Engineer: The target is a PDZ domain-containing protein from an unclassified Mesorhizobium, possibly just one domain of it.

Its sequence: MELMVQLAEANTVSMRLIKGEGLLAGVVLTDISPDSAAYGRTDGAEIASVDPESNAAAAGLSAGDFIVSVDQHPVHSATQVAQSARRSDRLLLLGIFHGGGMQYVVVR

The starting design, a 74-residue minibinder: MSREEELVEELMEENSGAVAEFARSVRRDLRQFRRMYGSEDVEIDAEDFLERQYEVFREFYRLEYEDEIEEALQ

Backbone model:
């Protein structure tokens, strides 16, 4: 009983999706899954999807990218990415890991 | 280069703290990148990478210091 509840809670947390707002409108974020090869190797959030008509898509963000910093500050969860993004309404400087490379992107 | 771009670069040079902060943030993120992709064959020279990211940072800095730039242009 206790083990099944803990497994369900862990799966629920690893499946949690957070919708970006403001400059990240159209982006769906998730925490890095315990089942992912990235788990324990990087902090931050994974981009689960990007609306192709969004400012984020225009800036070059794609599903599968990892966001590791916002405005030069490290982020450790999808919630933290969303919260950090709300502090700015003009632009965001994102540090991302994209396709085995690293780059910085401005979303505006 | 526009007058605004020249002024942004002058202010960045005068404010070495902002450039140092960007360099520190890039090196921190590079350490995380190396943990993620952990191959000795995947090397990024931090100085080369910083140089390539300079234009992105300049845009970010321009907006961070918009009031100072506006004042200087008057």
């Amino acid at each position: 009983m206790e083990l099944m509840v803990q497994l369900a809670e862990a799966n629920t947390v690893s499946m949690r999706l957070i919708k970006g707002e403001g400059l990240l409108a159209g982006v769906v974020l998730t925490d890095i899954s315990p089942d992912s090869a990235a788990y324990g190797r990087t902090d931050g959030a994974e981009i689960a999807s990007v609306d192709p008509e969004s400012n984020a898509a225009a800036a070059g963000l794609s599903a599968g990218d990892f966001i590791v910093s916002v405005d030069q500050h490290p982020v450790h969860s999808a919630t933290q990415v969303a919260q950090s993004a709300r502090r700015s309404d003009r632009l965001l400087l994102l540090g991302i890991f994209h396709g085995g490379g690293m780059q910085y992107v401005v979303v505006r | 280069m526009s007058r605004e771009e020249e002024l942004v670069e002058e202010l960045m040079e005068e404010n070495s703290g902002a450039v140092a902060e960007f360099a520190r943030s890039v090196r921190r993120d590079l350490r995380q990148f190396r943990r993620m992709y952990g191959s000795e064959d995947v090397e990024i020279d931090a100085e080369d990478f910083l140089e390539r990211q300079y234009e992105v940072f300049r845009e970010f800095y321009r907006l961070e210091y918009e009031d100072e730039i506006e004042e200087a242009l008057q």

How does the binder sit?

Analyst: It lays two helices against the target. On helix 1, Phe33 and Met36 cover the target's Phe97, Asp29 hydrogen-bonds to its Ser69 and Tyr104, and Arg28 to the backbone of its Gln72. Helix 2 runs past the target's Met102, Tyr104 and Leu91. All structures and binding changes here are computed, and none is confirmed by measurement.

Engineer: Is there any binding benefit from Arg35→Phe in helix 1 with Phe57→Met in helix 2?

Analyst: Yes, a predicted benefit. Arg35 only grazes the target's Arg41, whereas Phe35 rests against it and makes a backbone hydrogen bond. Replacing a positive charge beside arginine with an aromatic ring plausibly helps, though neither edit is tested alone. Met57, like Phe57, hardly reaches the target. The binder's Phe22 gains contact with the target's Gln72 and Tyr104, while its Gln53 loses a hydrogen bond. This candidate becomes the current lead.

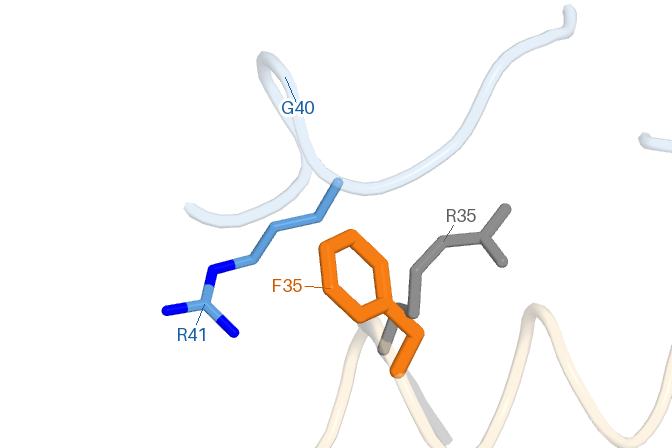
Arg35→Phe beside the target's Gly40 and Arg41, with the old side chain gray, the new one orange and target residues blue. Throughout, dashed lines are the polar contacts of just the one model drawn; some don't hold up in repeat predictions, and the text doesn't count them.

Engineer: What's the binding outcome of Phe33→Arg with Phe35→Tyr, both in helix 1?

Analyst: A large predicted reduction, with no reliable bound arrangement. In the current lead, Phe33 covers the target's Phe97, Gly100, Gly101 and Met102, a surface that suits a flat nonpolar ring. Putting a charge there is the likelier problem, but Tyr35, which adds a hydroxyl to the ring beside the target's Arg41, could contribute.

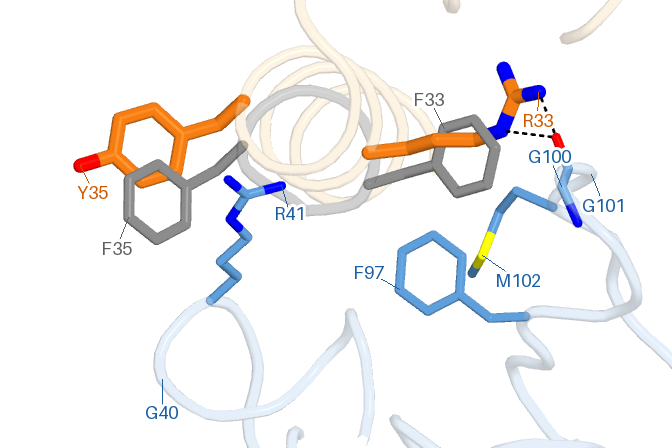
Phe33→Arg and Phe35→Tyr with the target's Arg41, Phe97, Gly100, Gly101 and Met102.

Engineer: Does Arg28→Leu in helix 1, with Leu63→Phe in helix 2, improve binding?

Analyst: No, predicted binding is far worse, and the binder can't be placed with confidence. Leucine cannot make Arg28's side-chain hydrogen bond to the target's Gln72 backbone. Phenylalanine may also be too bulky where Leu63 meets the target's Leu91 and Arg108. Either edit could be responsible.

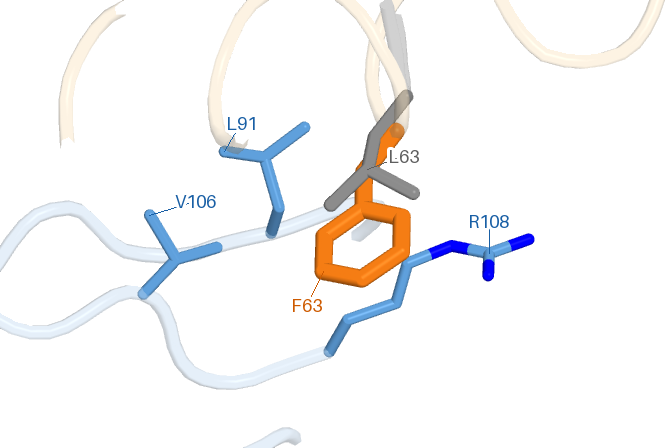
Leu63→Phe near the target's Leu91, Val106 and Arg108.

Engineer: Would you expect Met36→Asn in helix 1 and Val56→Trp in helix 2 to loosen the binder's hold?

Analyst: Yes, the modelled hold loosens greatly, leaving no trustworthy complex. Met36 nestles among the target's Ala38, Arg41, Thr42, Phe66 and Phe97, where a short polar asparagine probably fits poorly. Tryptophan may meanwhile overfill the space Val56 occupies against the target's Tyr104.

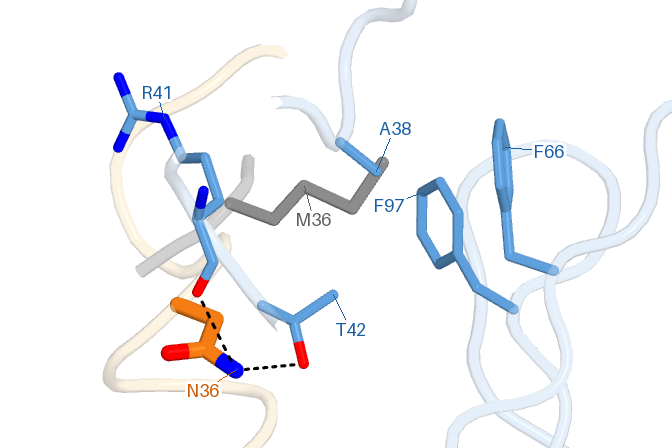
Met36→Asn among the target's Ala38, Arg41, Thr42, Phe66 and Phe97.

Engineer: Any benefit from Phe49→Tyr with Leu63→Trp, both in helix 2?

Analyst: None. The pair is a large predicted liability, and the binder's position becomes uncertain. Phe49 lies against the target's Met102, and Leu63 against its Leu91 and Arg108. Both candidates with a ring at 63 fare badly, which suggests limited room, although each carries another edit.

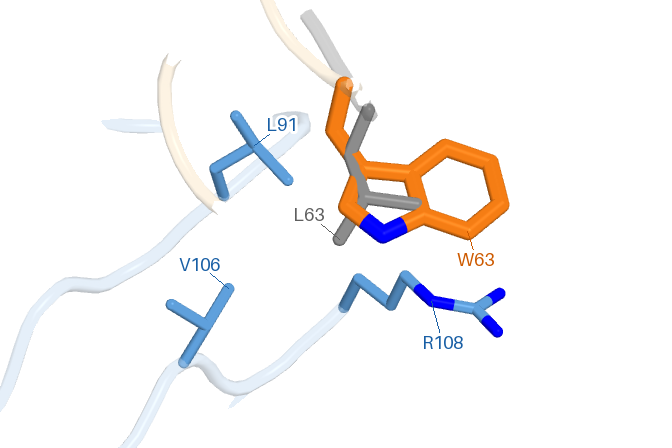
Leu63→Trp near the target's Leu91, Val106 and Arg108.

Engineer: What's the outcome of Arg28→His alone?

Analyst: A large reduction in predicted binding. Arg28 hydrogen-bonds to the target's Gln72 backbone and leans on its Pro74, while His28 keeps no lasting contact. The binder's Ser25, Asp29 and Leu30 also lose interactions, and new ones at Asp29 and Leu63 don't compensate. Arginine's reach and hydrogen-bond donors seem important here, which would fit the leucine result too.

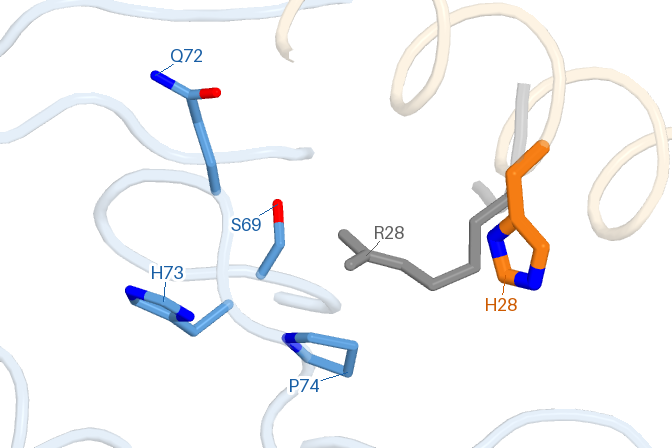
Arg28→His beside the target's Ser69, Gln72, His73 and Pro74.

Engineer: Does Tyr37→Glu in helix 1, with Phe49→Thr in helix 2, improve binding?

Analyst: No, it makes computed binding far worse. Tyr37 rests on the target's Gly100, but Glu37 finds no stable partner, and Thr49 only brushes the Met102 that Phe49 covers. The binder's Gln53 regains its hydrogen bond, but Ser25, Asp29 and Met36 lose contacts. Removing both rings probably leaves too little nonpolar surface on this side.

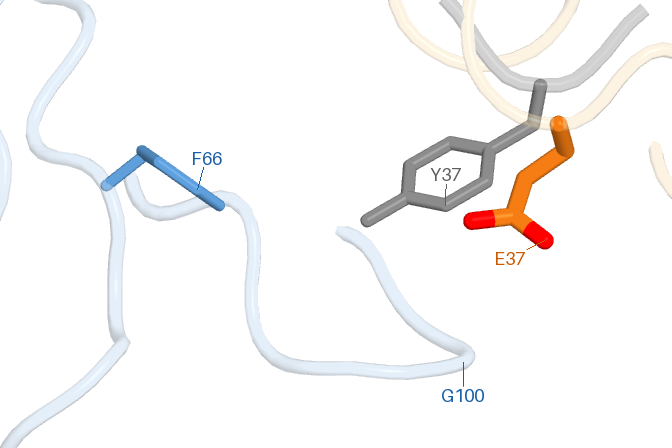
Tyr37→Glu near the target's Phe66 and Gly100.

Engineer: Would you expect Asp29→Ser in helix 1 and Glu64→Ile in helix 2 to loosen the hold?

Analyst: Yes, severely in the prediction, which gives no dependable placement. Asp29 hydrogen-bonds to the target's Ser69 and Tyr104, and the shorter serine is unlikely to bridge both hydroxyls. Ile64 also replaces a charged residue lying against the target's Leu91, so the blame can't be assigned.

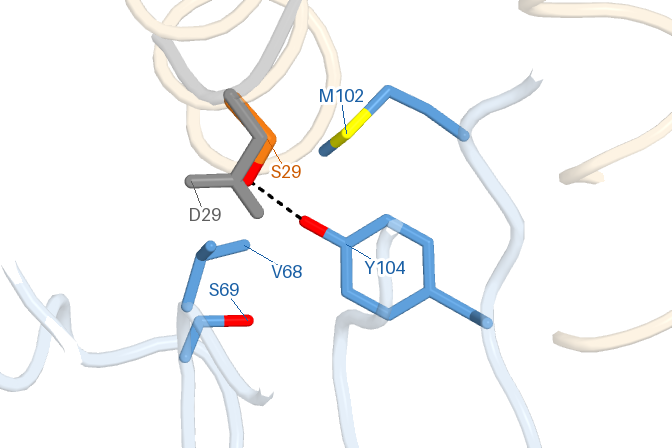
Asp29→Ser near the target's Val68, Ser69, Met102 and Tyr104.

Engineer: Any benefit from Ser39→Asp, in the binder's loop?

Analyst: Yes, a predicted benefit. Neither residue holds a contact with the target, so the contacts don't explain it. Aspartate might steady the loop or improve the overall charge match, but that is conjecture. Asp39 joins Phe35 and Met57 in the current lead.

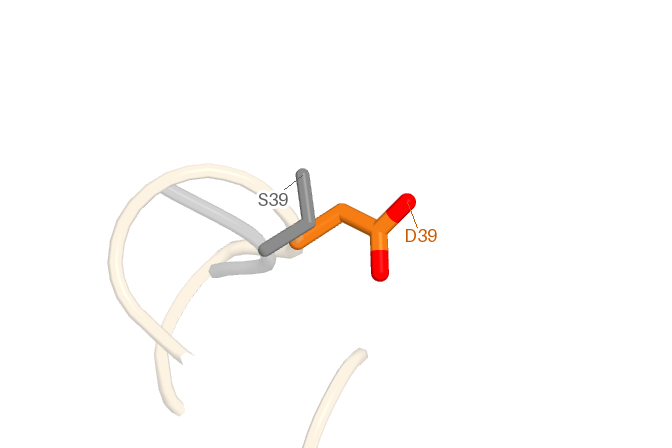
Ser39→Asp, with no target residue close enough to be drawn.

Engineer: What's the outcome of Glu21→Gln in helix 1?

Analyst: No meaningful shift in predicted binding. Glu21 skims the target's Gln72 and His73, while Gln21 settles against Gln72 and hydrogen-bonds to its backbone. An extra bond may gain little when it merely replaces bonds to water. The current lead keeps Glu21.

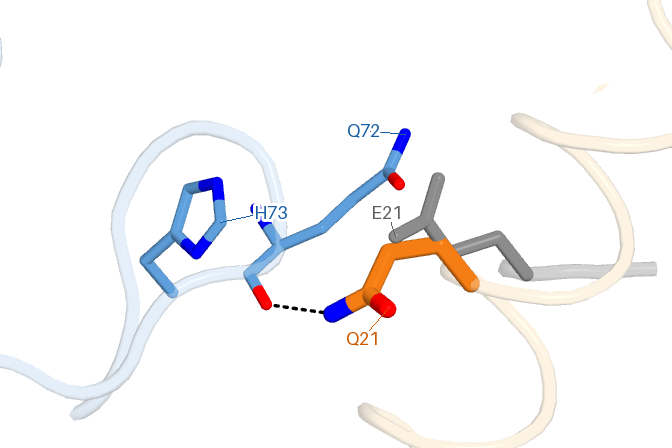
Glu21→Gln beside the target's Gln72 and His73.

Engineer: Does Glu64→Ala improve binding?

Analyst: No, it's predicted to be roughly neutral. In the current lead, Glu64 forms a salt bridge with the target's Arg90 and touches its Leu91. Alanine loses both but keeps the backbone hydrogen bond to Arg90. The side chain looks dispensable, which shifts suspicion toward Asp29→Ser in the earlier pair, though isoleucine could bring problems of its own. Glu64 stays.

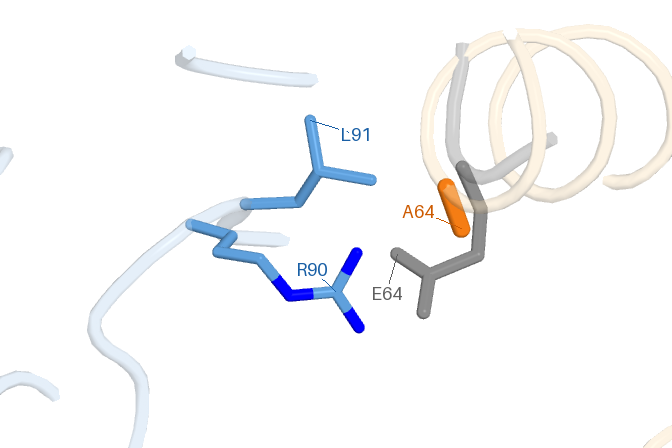
Glu64→Ala beside the target's Arg90 and Leu91.

Engineer: With Asp39 in place, would you expect Arg28→His to loosen the hold?

Analyst: Yes, the predicted hold is again far looser. His28 gives up the contacts with the target's Gln72 and Pro74. The binder's Tyr37 picks up the target's Gly99, and its Gln32 loses packing on Thr42. These side effects differ from before, so the direct loss at 28 is the likely common cause.

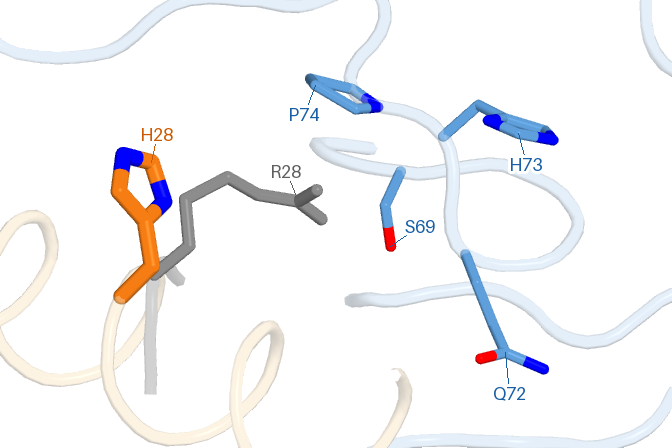
Arg28→His with the target's Ser69, Gln72, His73 and Pro74.

Engineer: Any benefit from Phe60→Tyr with Glu66→Gly, both in helix 2?

Analyst: None. It's a predicted liability. Tyr60 sits on the target's Leu91 and Val106 just as Phe60 does, but Gly66 loses Glu66's salt bridge to the target's Arg108. Glycine also tends to destabilize helices, so it is the likelier cause, though it isn't tested alone.

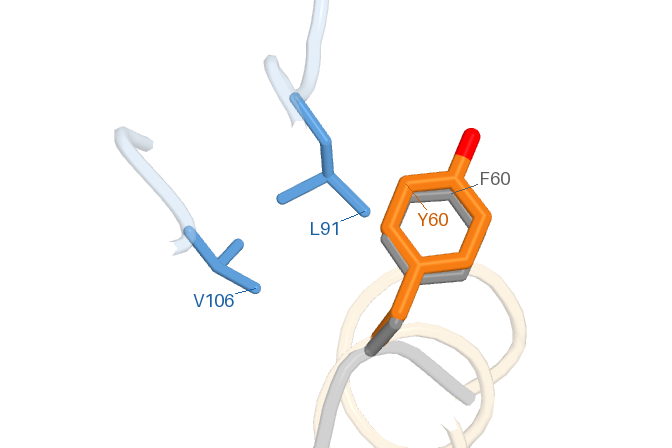
Phe60→Tyr against the target's Leu91 and Val106.

Engineer: What's the outcome of Phe49→Trp?

Analyst: A reduction in modelled binding. Trp49 keeps the contact with the target's Met102 and adds Gln103, but the binder's Phe22 loses its backbone hydrogen bond to the target's Gln72. The larger ring may nudge the helices out of position. With the paired tyrosine and threonine results, this suggests phenylalanine fits best among those tried.

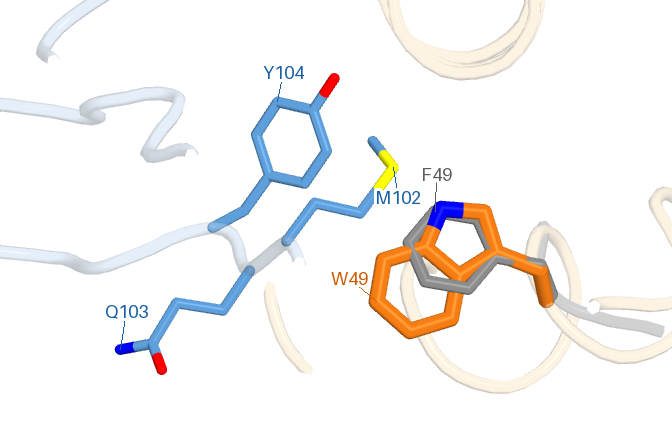
Phe49→Trp beside the target's Met102, Gln103 and Tyr104.

Engineer: Does Gln32→Ala in helix 1 improve binding?

Analyst: No, it's roughly neutral in the prediction. Gln32 lies against the target's Thr42 and Phe97, which alanine scarcely reaches. Those contacts apparently contribute little, perhaps because Phe33 and Met36 already cover Phe97. The current lead keeps Gln32.

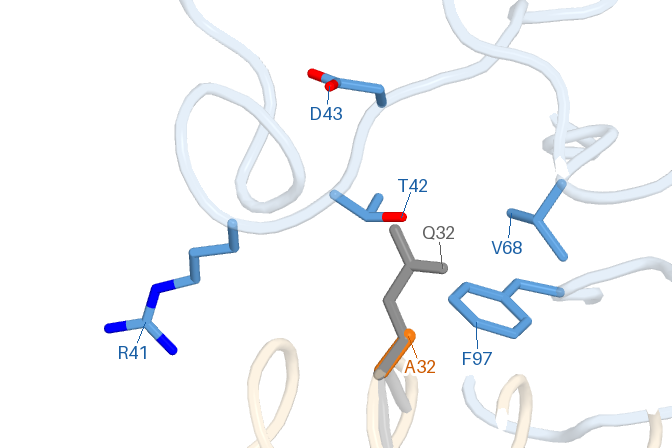
Gln32→Ala near the target's Thr42, Asp43, Val68 and Phe97.

Engineer: Would you expect Phe22→Ser with Ser25→Gln, both in helix 1, to loosen the hold?

Analyst: Yes, it's expected to loosen greatly, and no convincing complex emerges. Phe22 packs against the target's Gln72, Leu93 and Tyr104, a surface serine is too small to cover. Glutamine may also crowd the spot where Ser25 meets Gln72. The effects can't be separated.

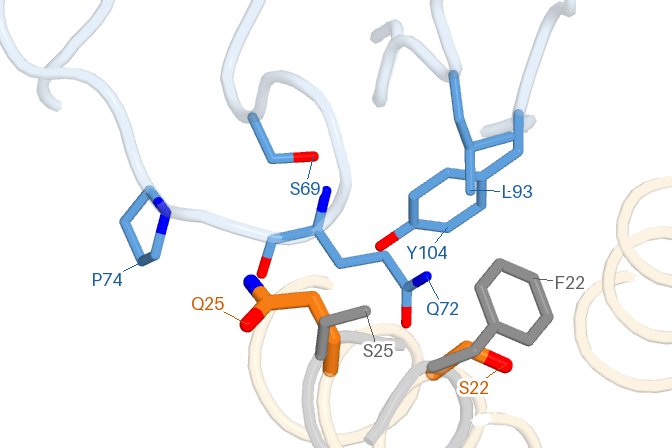
Phe22→Ser and Ser25→Gln near the target's Gln72, Pro74, Leu93 and Tyr104.

Engineer: Any benefit from Ala18→Glu in helix 1 with Phe60→Tyr?

Analyst: Yes, a predicted benefit, and this candidate becomes the current lead. Glu18, like Ala18, only grazes the target's Gln72, and Tyr60 keeps the ring's contacts with Leu91 and Val106. The binder's Phe22 even loses its backbone hydrogen bond, so the contacts don't explain the gain, and that lost bond is a doubtful explanation for the Trp49 result. Neither edit earns sole credit, but Tyr60 is evidently tolerated, which points further toward Gly66 in the earlier pair.

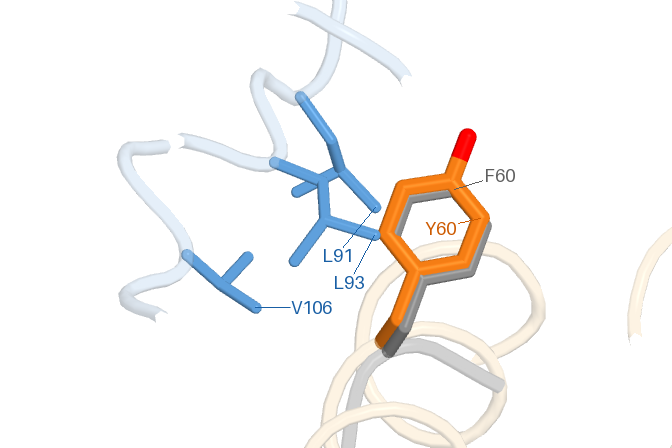
Phe60→Tyr with the target's Leu91, Leu93 and Val106.

Engineer: Which design is best overall?

Analyst: That one, carrying Ala18→Glu, Arg35→Phe, Ser39→Asp, Phe57→Met and Phe60→Tyr. Its predicted binding is far better than the starting design's, and its interface is modelled with confidence.

Its sequence: MSREEELVEELMEENSGEVAEFARSVRRDLRQFRFMYGDEDVEIDAEDFLERQYEVMREYYRLEYEDEIEEALQ

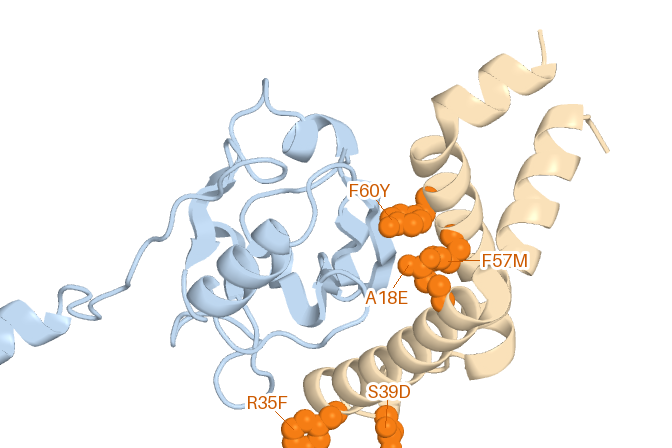
The final complex, with the target pale blue, the binder pale orange and the side chains that differ from the start as orange spheres.

Engineer: So what does this target want from a binder?

Analyst: The predictions favor nonpolar cover held between well-placed polar contacts. The clearest requirement is the binder's Arg28, reaching the target's Gln72 backbone. Phe49 suits the target's Met102 better than tryptophan does.

Evidence from paired edits is less certain. It favors the binder's Phe33, Met36 and Tyr37 over the target's Phe97 and Gly100 region, Phe22 and Asp29 at its Tyr104, and Phe35 against its Arg41. On helix 2, it favors a ring at 60 and leucine at 63 against the target's Leu91, with Glu66 facing its Arg108. Asp39 helps without a direct contact, while binder positions 21, 32 and 64 tolerate the single edits tried.

The predictions argue against shortening Arg28 or Asp29, putting polar or charged groups in place of the nonpolar cover, enlarging positions 49, 56 or 63, and placing glycine at 66. An added contact alone doesn't ensure better predicted binding.